# Designing a minibinder against a heavy metal transport/detoxification protein

The target is a heavy metal transport/detoxification protein from Burkholderiaceae.

Target sequence: MELEHMEFEVEKMTGDGDAPTLARAISAVDPDAKVNVNVNGRTVKVDSWMMAEEFLVAFEDAGYKAKISKG

Starting binder: PEREIRIFYEFRDFVAKLGAAEDEEIPSIIEEMEDTTRRAAEVLAGRSREDLEEFLRAWERAKEEGTRAAAIKFIIVARRKLKKAIDEELAQ

In silico complex, binder last:
């Protein structure tokens, strides 16, 4: 399975609890995913064999509005 | 593990199709998934009862709800279990 390098813009990050909550949502999709949450930049980077669409569903389930971002 | 890999990528194609579809199309796409789902269930039945039961519960929920989110949540479950099966077979 090939790894994908994904980046998301995630709205309504307020600080304290967002990174752990987002990390749990990502782990529910792929527990082996490599995750970087940048609260100040409102971005989440994910390396995983799963698809961006699958992570978007997980973010919405956790109460976040997210979209795929490009540099 | 050619059979399991094929099923895995069929579900990947369904994720893409669900993402691009209009809401009204989702129940029809879920119906299209029945054959892929049946073949996945056969793989899991030969390997893990617990995995098969979780897989089938997620499938029934997707059919009952008929939404994009429920269908993709089912596919997340399905692809994780197929990945596990593929990895186990390659390790033999």
């Amino acid at each position: 399975m090939e790894l994908e390098h994904m980046e998301f813009e995630v709205e309504k990050m307020t600080g304290d609890g967002d990174a752990p909550t987002l990390a749990r949502a990502i782990s529910a999709v792929d527990p082996d995913a490599k995750v970087n949450v940048n609260v100040n930049g409102r971005t989440v980077k994910v390396d995983s064999w799963m698809m961006a669409e699958e992570f978007l569903v997980a973010f919405e389930d956790a109460g976040y509005k997210a979209k795929i971002s490009k540099g | 593990p050619e059979r399991e890999i094929r099923i895995f990528y069929e579900f990947r194609d369904f994720v893409a199709k669900l993402g691009a579809a209009e809401d009204e199309e989702i129940p029809s796409i879920i119906e299209e998934m029945e054959d892929t789902t049946r073949r996945a269930a056969e793989v899991l039945a030969g390997r893990s009862r617990e995995d098969l039961e979780e897989f089938l519960r997620a499938w029934e929920r997707a059919k009952e709800e008929g939404t994009r989110a429920a269908a993709i949540k089912f596919i997340i479950v399905a692809r994780r279990k197929l990945k596990k099966a593929i990895d186990e077979e390659l390790a033999q």

All structures and binding outcomes here come from computation, and none has been measured.

## Design 1

Binder Ala69 grazes target Val57, while binder Ile72 rests against target Glu54 and Val57. Is the binder with A69P+I72V predicted to be weaker or stronger than the starting design, the first reference?

Weaker, so the reference stays. Both new residues keep the same partners, so the contacts offer no explanation. Proline may disturb the binder's helix 4, or the shorter valine may fit less snugly.

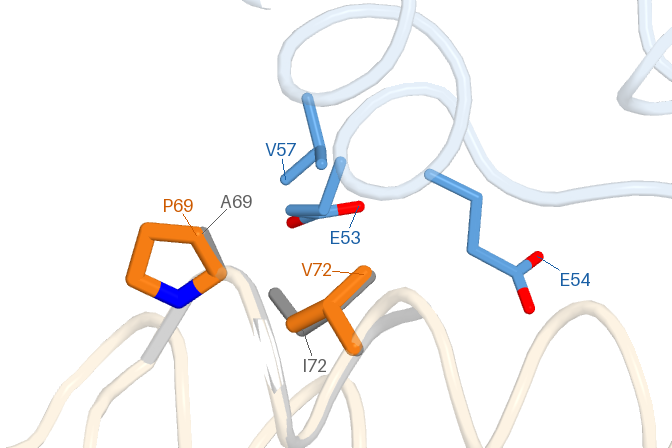
A69P+I72V near target Glu53, Glu54 and Val57, with old side chains gray, new ones orange and target residues blue. Each close-up shows one of several predicted models, with close polar atoms joined by dashes; some don't hold up in repeat predictions, and the text doesn't count them.

## Design 2

Binder Lys73 touches target Val57 and forms a salt bridge with Asp61. Binder Arg80 touches target Pro31 and hydrogen-bonds to the Ala28 backbone. How does K73R+R80K affect the computed favourability of binding?

It goes up, and this design becomes the reference. Arg73 leaves Val57 but keeps the salt bridge. Lys80 bonds to the backbone of target Ala28 and Val29 and lies against Val29 and Trp49. That fit may explain the gain, though neither change is tested alone.

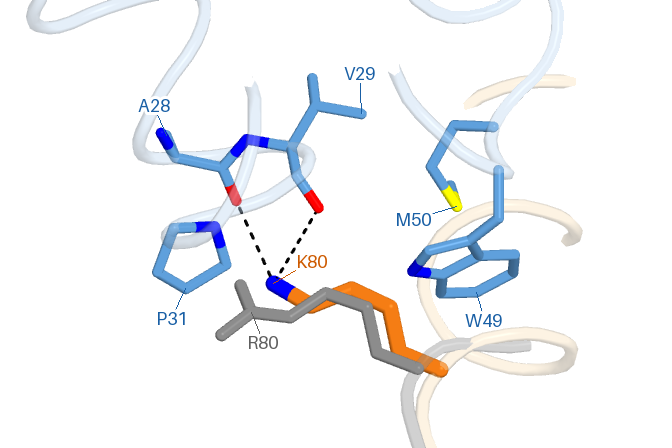
R80K with target Ala28, Val29, Pro31 and Trp49.

## Design 3

Binder Phe8, on helix 1, lies against target Met1 and Trp49, and binder Arg73 pairs with target Asp61. In which predicted bin does F8Y+R73Q belong: stronger binder, weaker binder or no change?

Weaker binder, by a wide margin. Tyr8 keeps the same neighbours, while Gln73 touches target Val57 and hydrogen-bonds to Asp61. The cost could come from a hydroxyl in a nonpolar patch, from leaving Asp61 without a positive partner, or from both.

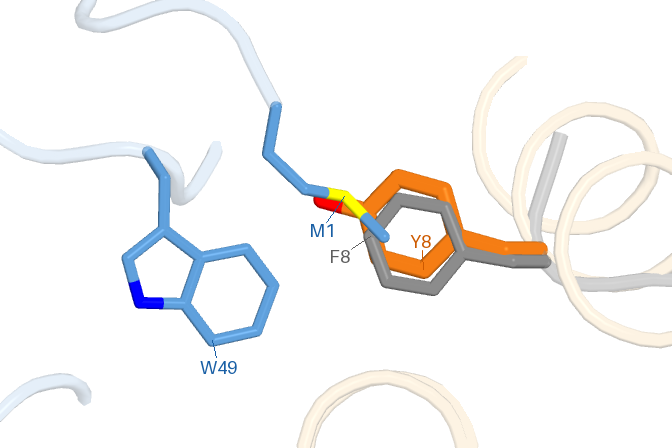
F8Y with target Met1 and Trp49.

## Design 4

Binder Val15 sits against target Met51, Glu53 and Glu54, and binder Ile75 just reaches Glu54. Is V15D+I75M predicted to be affinity-enhancing, affinity-reducing or affinity-neutral?

Strongly affinity-reducing in the model. Asp15 still touches Met51 and Glu54 but brings a negative charge close to both glutamates. Since Met75 remains peripheral, repulsion at position 15 is the likelier cause.

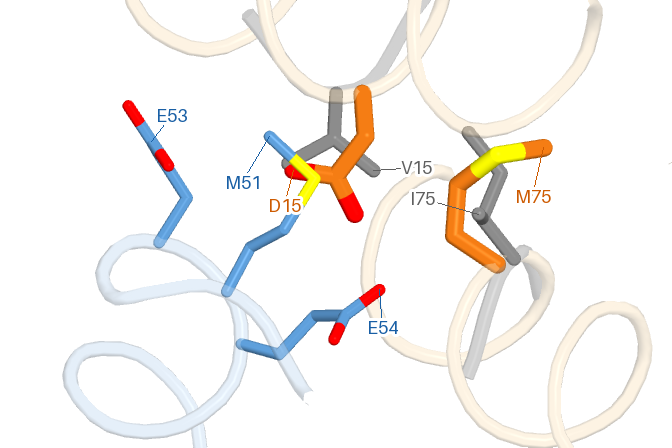
V15D+I75M with target Met51, Glu53 and Glu54.

## Design 5

Binder Ile72 lies along the target helix at Glu53, Glu54 and Val57, while binder Lys83 meets target loop residues Met1 and Trp49. Is the I72A+K83V variant predicted to bind more strongly or more weakly than the reference?

Far more weakly. The model finds no reliable placement for it, so its contacts are unknown. Shortening both side chains plausibly removes support at well-separated points on helix 4.

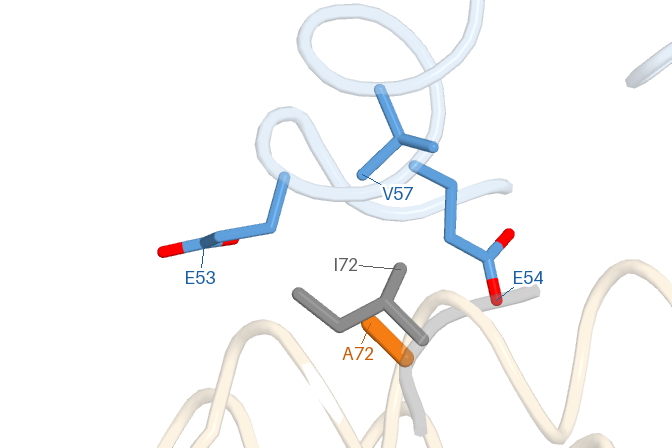
I72A with target Glu53, Glu54 and Val57.

## Design 6

Binder Ile75 brushes target Glu54. Binder Lys80 bonds to the target backbone at Ala28 and Val29 and touches Trp49. In the computational model, does I75D+K80Y tighten or loosen the complex?

It loosens it greatly. Asp75 sits near the similarly charged Glu54, and Tyr80 leans on target Pro31 and Trp49 without the backbone bonds. Repulsion and lost hydrogen bonding may both contribute.

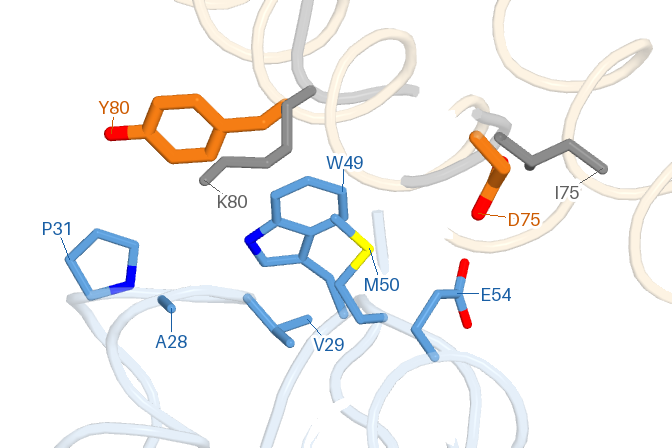
I75D+K80Y with target Ala28, Val29, Pro31, Trp49 and Glu54.

## Design 7

Binder Ile76 nestles against target Met50 and Glu54, and binder Lys83 against target Met1 and Trp49. Weaker or stronger in the prediction: the binder with I76R+K83M?

Weaker. Arg76 exchanges Met50 for target Val29 and adds a hydrogen bond to the Glu54 backbone, while Met83 keeps the lysine's partners. The added bond may not repay the cost of placing a charge where a nonpolar side chain fits, although Met83 could share the blame.

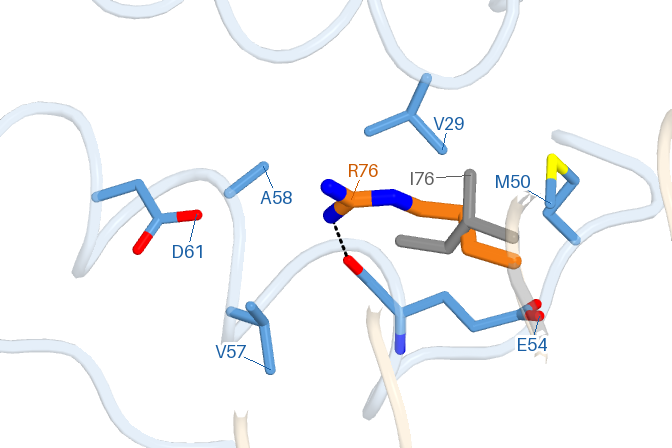
I76R with target Val29, Met50 and Glu54.

## Design 8

Binder Arg73 pairs with target Asp61. Binder Arg79 forms a salt bridge with target Glu54 and rests on Trp49 and Met51. How does R73K+R79P affect the computed favourability of binding?

It drops sharply. Lys73 restores the starting contacts with target Val57 and Asp61, but Pro79 keeps only Trp49. Proline is the main suspect, since it removes a salt bridge and lacks the backbone hydrogen-bond donor that a helix needs.

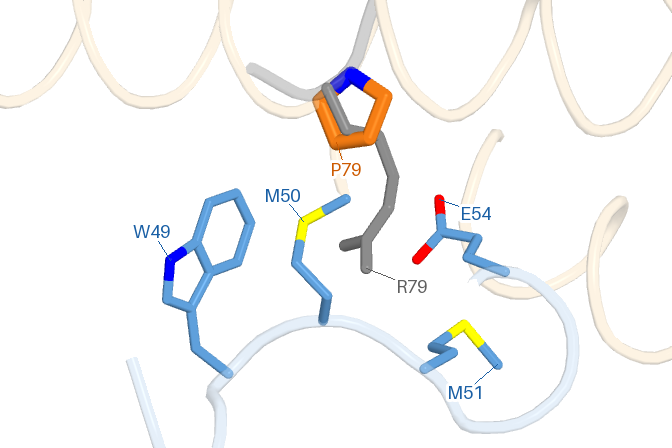
R79P with target Trp49, Met51 and Glu54.

## Design 9

Binder Arg73 offers its charge to target Asp61, and binder Lys80 bonds to the backbone of target Ala28 and Val29. Where does the prediction sort R73I+K80M: stronger binder, weaker binder or no change?

Much weaker binder, with no dependable model of the complex. Neither new side chain carries a charge or donates hydrogen bonds, so the loss of these polar anchors is a reasonable explanation.

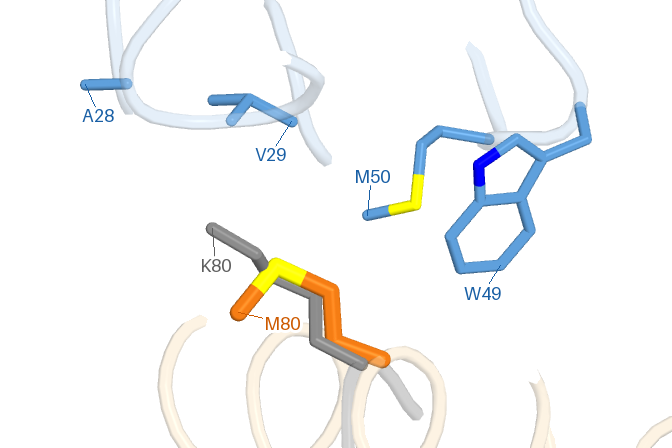
K80M with target Ala28, Val29 and Trp49.

## Design 10

Binder Gly19 scarcely meets target Glu53, whereas binder Lys80 engages target Ala28, Val29 and Trp49. Is G19A+K80G expected to enhance affinity, reduce it or leave it alone?

It reduces the predicted affinity. Ala19 now rests on Glu53, but Gly80 loses the hydrogen bonds and only skims Trp49. The small added contact probably cannot offset the missing lysine, and glycine may also make helix 4 less stable.

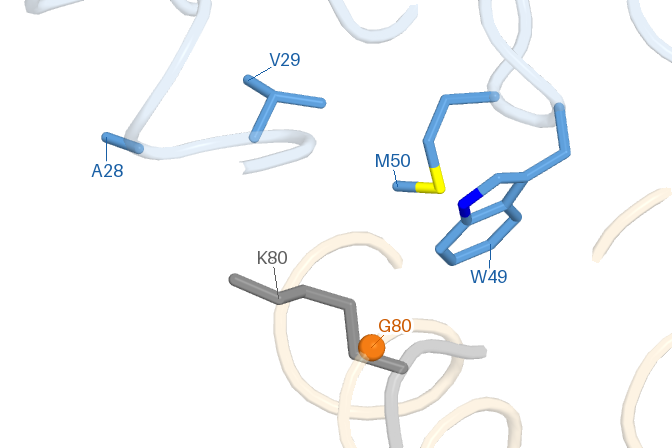
K80G with target Ala28, Val29 and Trp49.

## Design 11

Binder Ala16 lightly touches target Met51, and binder Ile72 spans target Glu53, Glu54 and Val57. Is the A16F+I72F variant modelled as a stronger or weaker binder than the reference?

Weaker. Phe16 settles against Met51, but Phe72 retains only Val57, and binder Val15 loses contact with Glu54. One or both rigid rings may be too bulky to let the binder sit closely on the target helix.

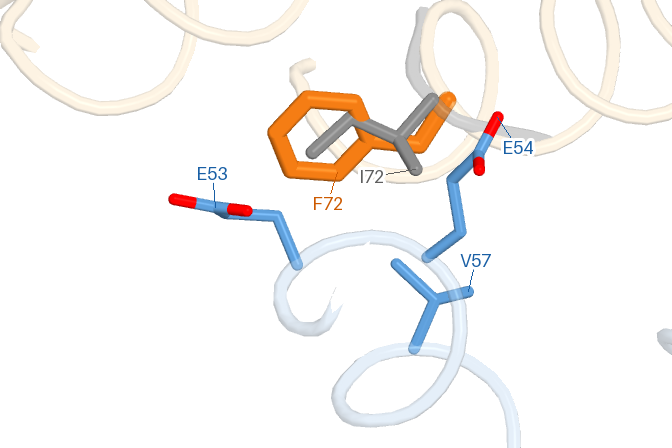
I72F with target Glu53, Glu54 and Val57.

## Design 12

Binder Phe8 contacts target Met1 and Trp49, and binder Arg73 bridges to target Asp61. Does F8Y+R73I tighten or loosen the modelled complex?

It loosens it severely, leaving no trustworthy binding arrangement. As in design 3, tyrosine at position 8 arrives together with a loss of charge at position 73, so their effects cannot be separated.

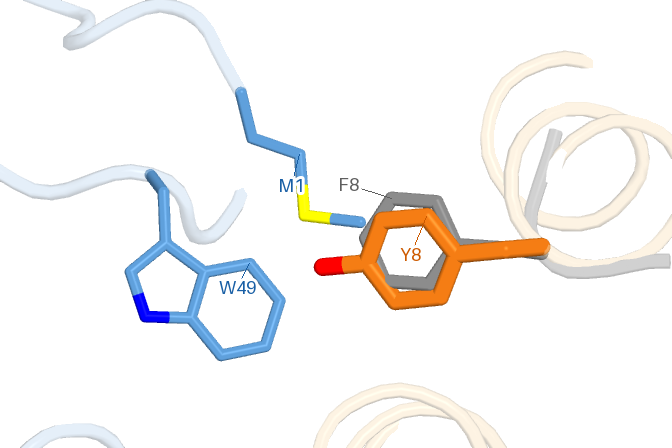
F8Y laid onto the earlier design's pose, with target Met1 and Trp49.

## Design 13

Binder Phe8 rests on target Met1 and Trp49, and binder Ile72 on target Glu53, Glu54 and Val57. Is the binder with F8L+I72V predicted to be weaker or stronger?

Neither, and the reference stays. Leu8 keeps both partners, Val72 gives up Glu53, and binder Lys80 loses its Trp49 contact and its bond to target Val29. Position 8 apparently needs no aromatic ring. The tolerance of valine also points toward proline as the problem in design 1, unless Leu8 is compensating here.

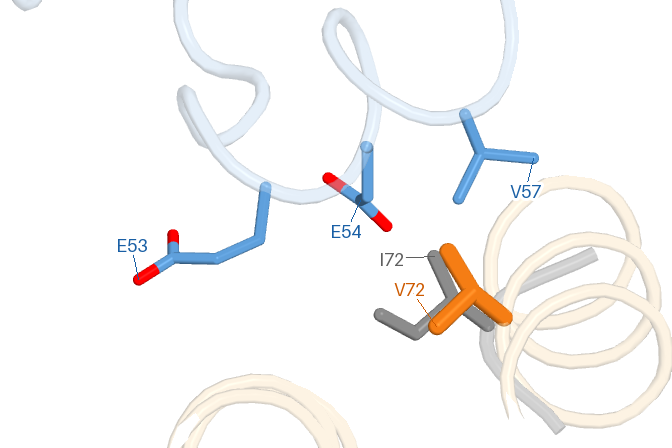
I72V with target Glu53, Glu54 and Val57.

## Design 14

Binder Ala69 and Ile75 make only glancing contact with target Val57 and Glu54, respectively. What does A69K+I75L do to the computed favourability of binding?

It goes up, making this design the new reference. Lys69 reaches target Glu60 and Asp61 and forms salt bridges with them, while Leu75 stays at the margin. The added charge pairing is the likely source of the gain, though a contribution from leucine, a good helix former, cannot be excluded.

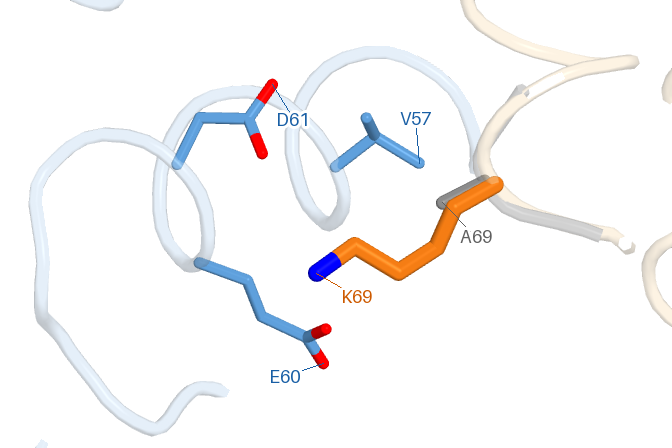
A69K with target Val57, Glu60 and Asp61.

## Design 15

Binder Ile76 fits against target Met50 and Glu54, and binder Lys83 lies beside target Met1 and Trp49. Which predicted bin suits I76F+K83I: stronger binder, weaker binder or no change?

Far weaker binder, and its position on the target is uncertain. Phenylalanine may crowd the interface, or branched isoleucine may lack the lysine's reach. As in design 7, these positions change together, so neither can be singled out.

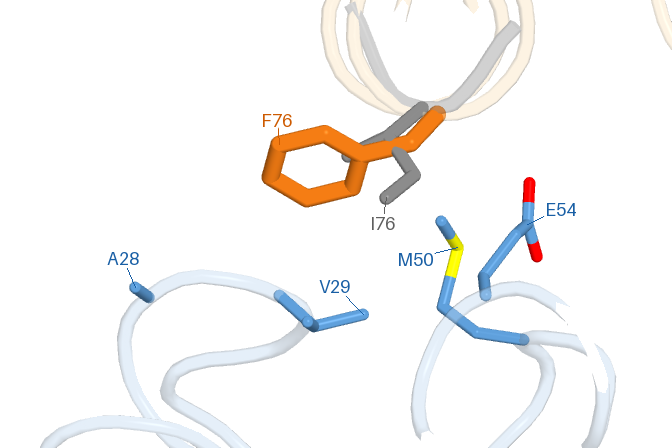
I76F with target Val29, Met50 and Glu54.

## Design 16

Binder Gly19 grazes target Glu53. Binder Arg79 pairs with target Glu54 and touches Trp49 and Met51. Does the model class G19N+R79I as affinity-enhancing, affinity-reducing or affinity-neutral?

Predicted affinity is greatly reduced. Asn19 contacts Glu53, and Ile79 touches target Trp49 and Met50 without a salt bridge. Binder Lys69 also loses its bridge to target Asp61. Together with design 8, this suggests that the arginine itself matters, beyond any harm proline does to the helix.

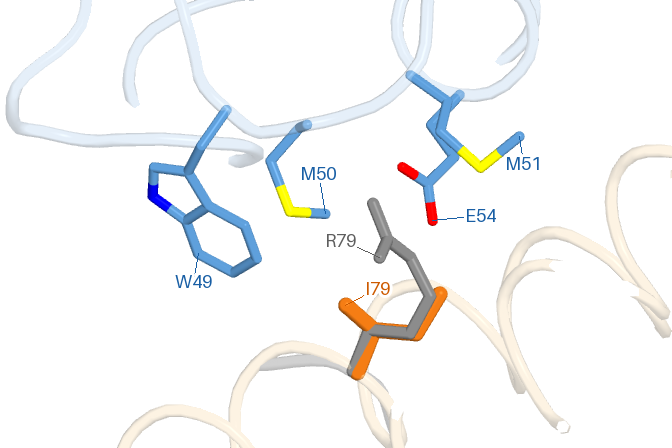
R79I with target Trp49, Met50, Met51 and Glu54.

## Design 17

Binder Ile72 covers target Glu53, Glu54 and Val57. Binder Lys80 bonds to the backbone of target Ala28 and Val29 and touches Val29, Trp49 and Met50. Is I72S+K80A predicted to bind more strongly or more weakly than the reference?

Much more weakly. Ser72 reaches only Val57, and Ala80 hardly meets Trp49. Both side chains seem too short to replace the lost packing and hydrogen bonds.

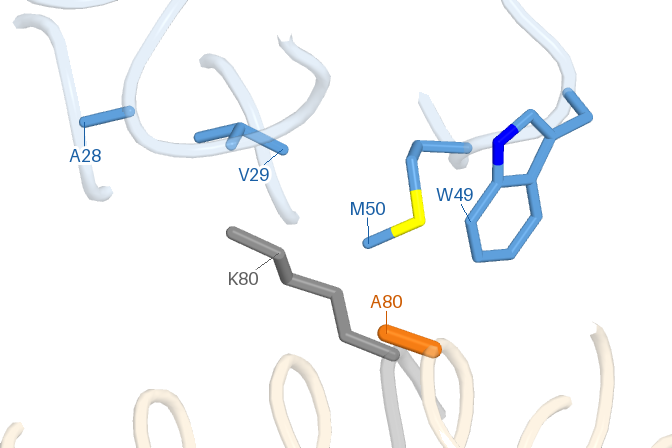
K80A with target Ala28, Val29, Trp49 and Met50.

## Design 18

Binder Arg73 forms a salt bridge with target Asp61, and binder Leu75 brushes target Glu54. In the model, does R73Q+L75M tighten or loosen the complex?

Neither; it is about level with the reference, which stays. Gln73 touches target Val57 and hydrogen-bonds to Asp61, and Met75 remains marginal. Binder Lys69 loses target Glu60 but still pairs with Asp61, perhaps covering for the arginine. The steep drop with R73Q in design 3 may therefore reflect either F8Y or the absence of Lys69.

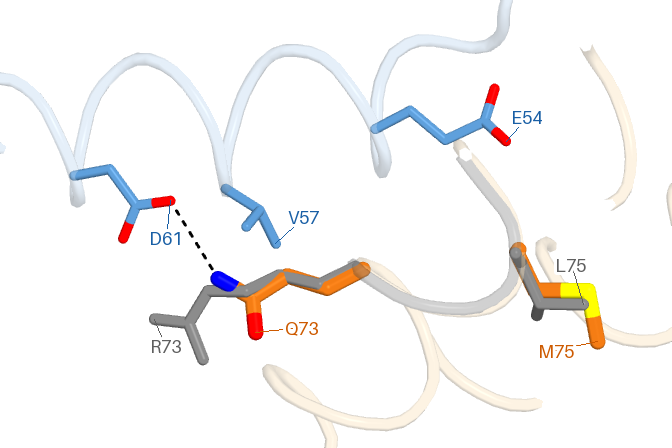
R73Q+L75M with target Glu54, Val57 and Asp61.

## What the target wants from a binder

The best overall is design 14, which carries A69K+K73R+I75L+R80K relative to the start. It is predicted to bind far better than the starting binder, and its interface is modelled with confidence.

Final binder: PEREIRIFYEFRDFVAKLGAAEDEEIPSIIEEMEDTTRRAAEVLAGRSREDLEEFLRAWERAKEEGTRKAAIRFLIVARKKLKKAIDEELAQ

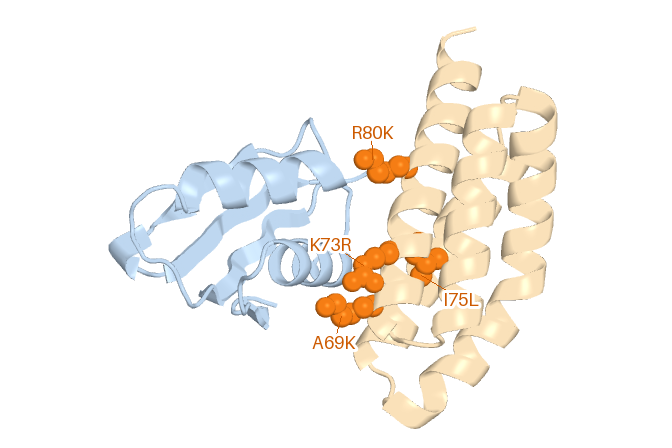
The whole final complex, with the target pale blue, the binder pale orange and side chains that differ from the start as orange spheres.

The predictions favor positive charges along binder helix 4, facing the target's acidic helix: Lys69 for Glu60 and Asp61, Arg73 for Asp61, and Arg79 for Glu54. Glutamine appears acceptable at position 73 with Lys69 present. At binder position 80 they favor lysine, which reaches the backbone of target Ala28 and Val29.

They also favor medium-sized nonpolar side chains at binder positions 15, 72 and 76, against the target stretch from Met50 to Val57. Target Met1 and Trp49 suit phenylalanine or leucine at binder position 8 and the long lysine chain at 83. Position 75 is peripheral and accommodates isoleucine, leucine or methionine.

The predictions argue against acidic residues at binder positions 15 and 75, proline in helix 4, very small side chains at 72 or 80, bulky ones at 72 or 76, and possibly tyrosine at 8. Because every design changes two positions at once, each single-position preference remains an inference.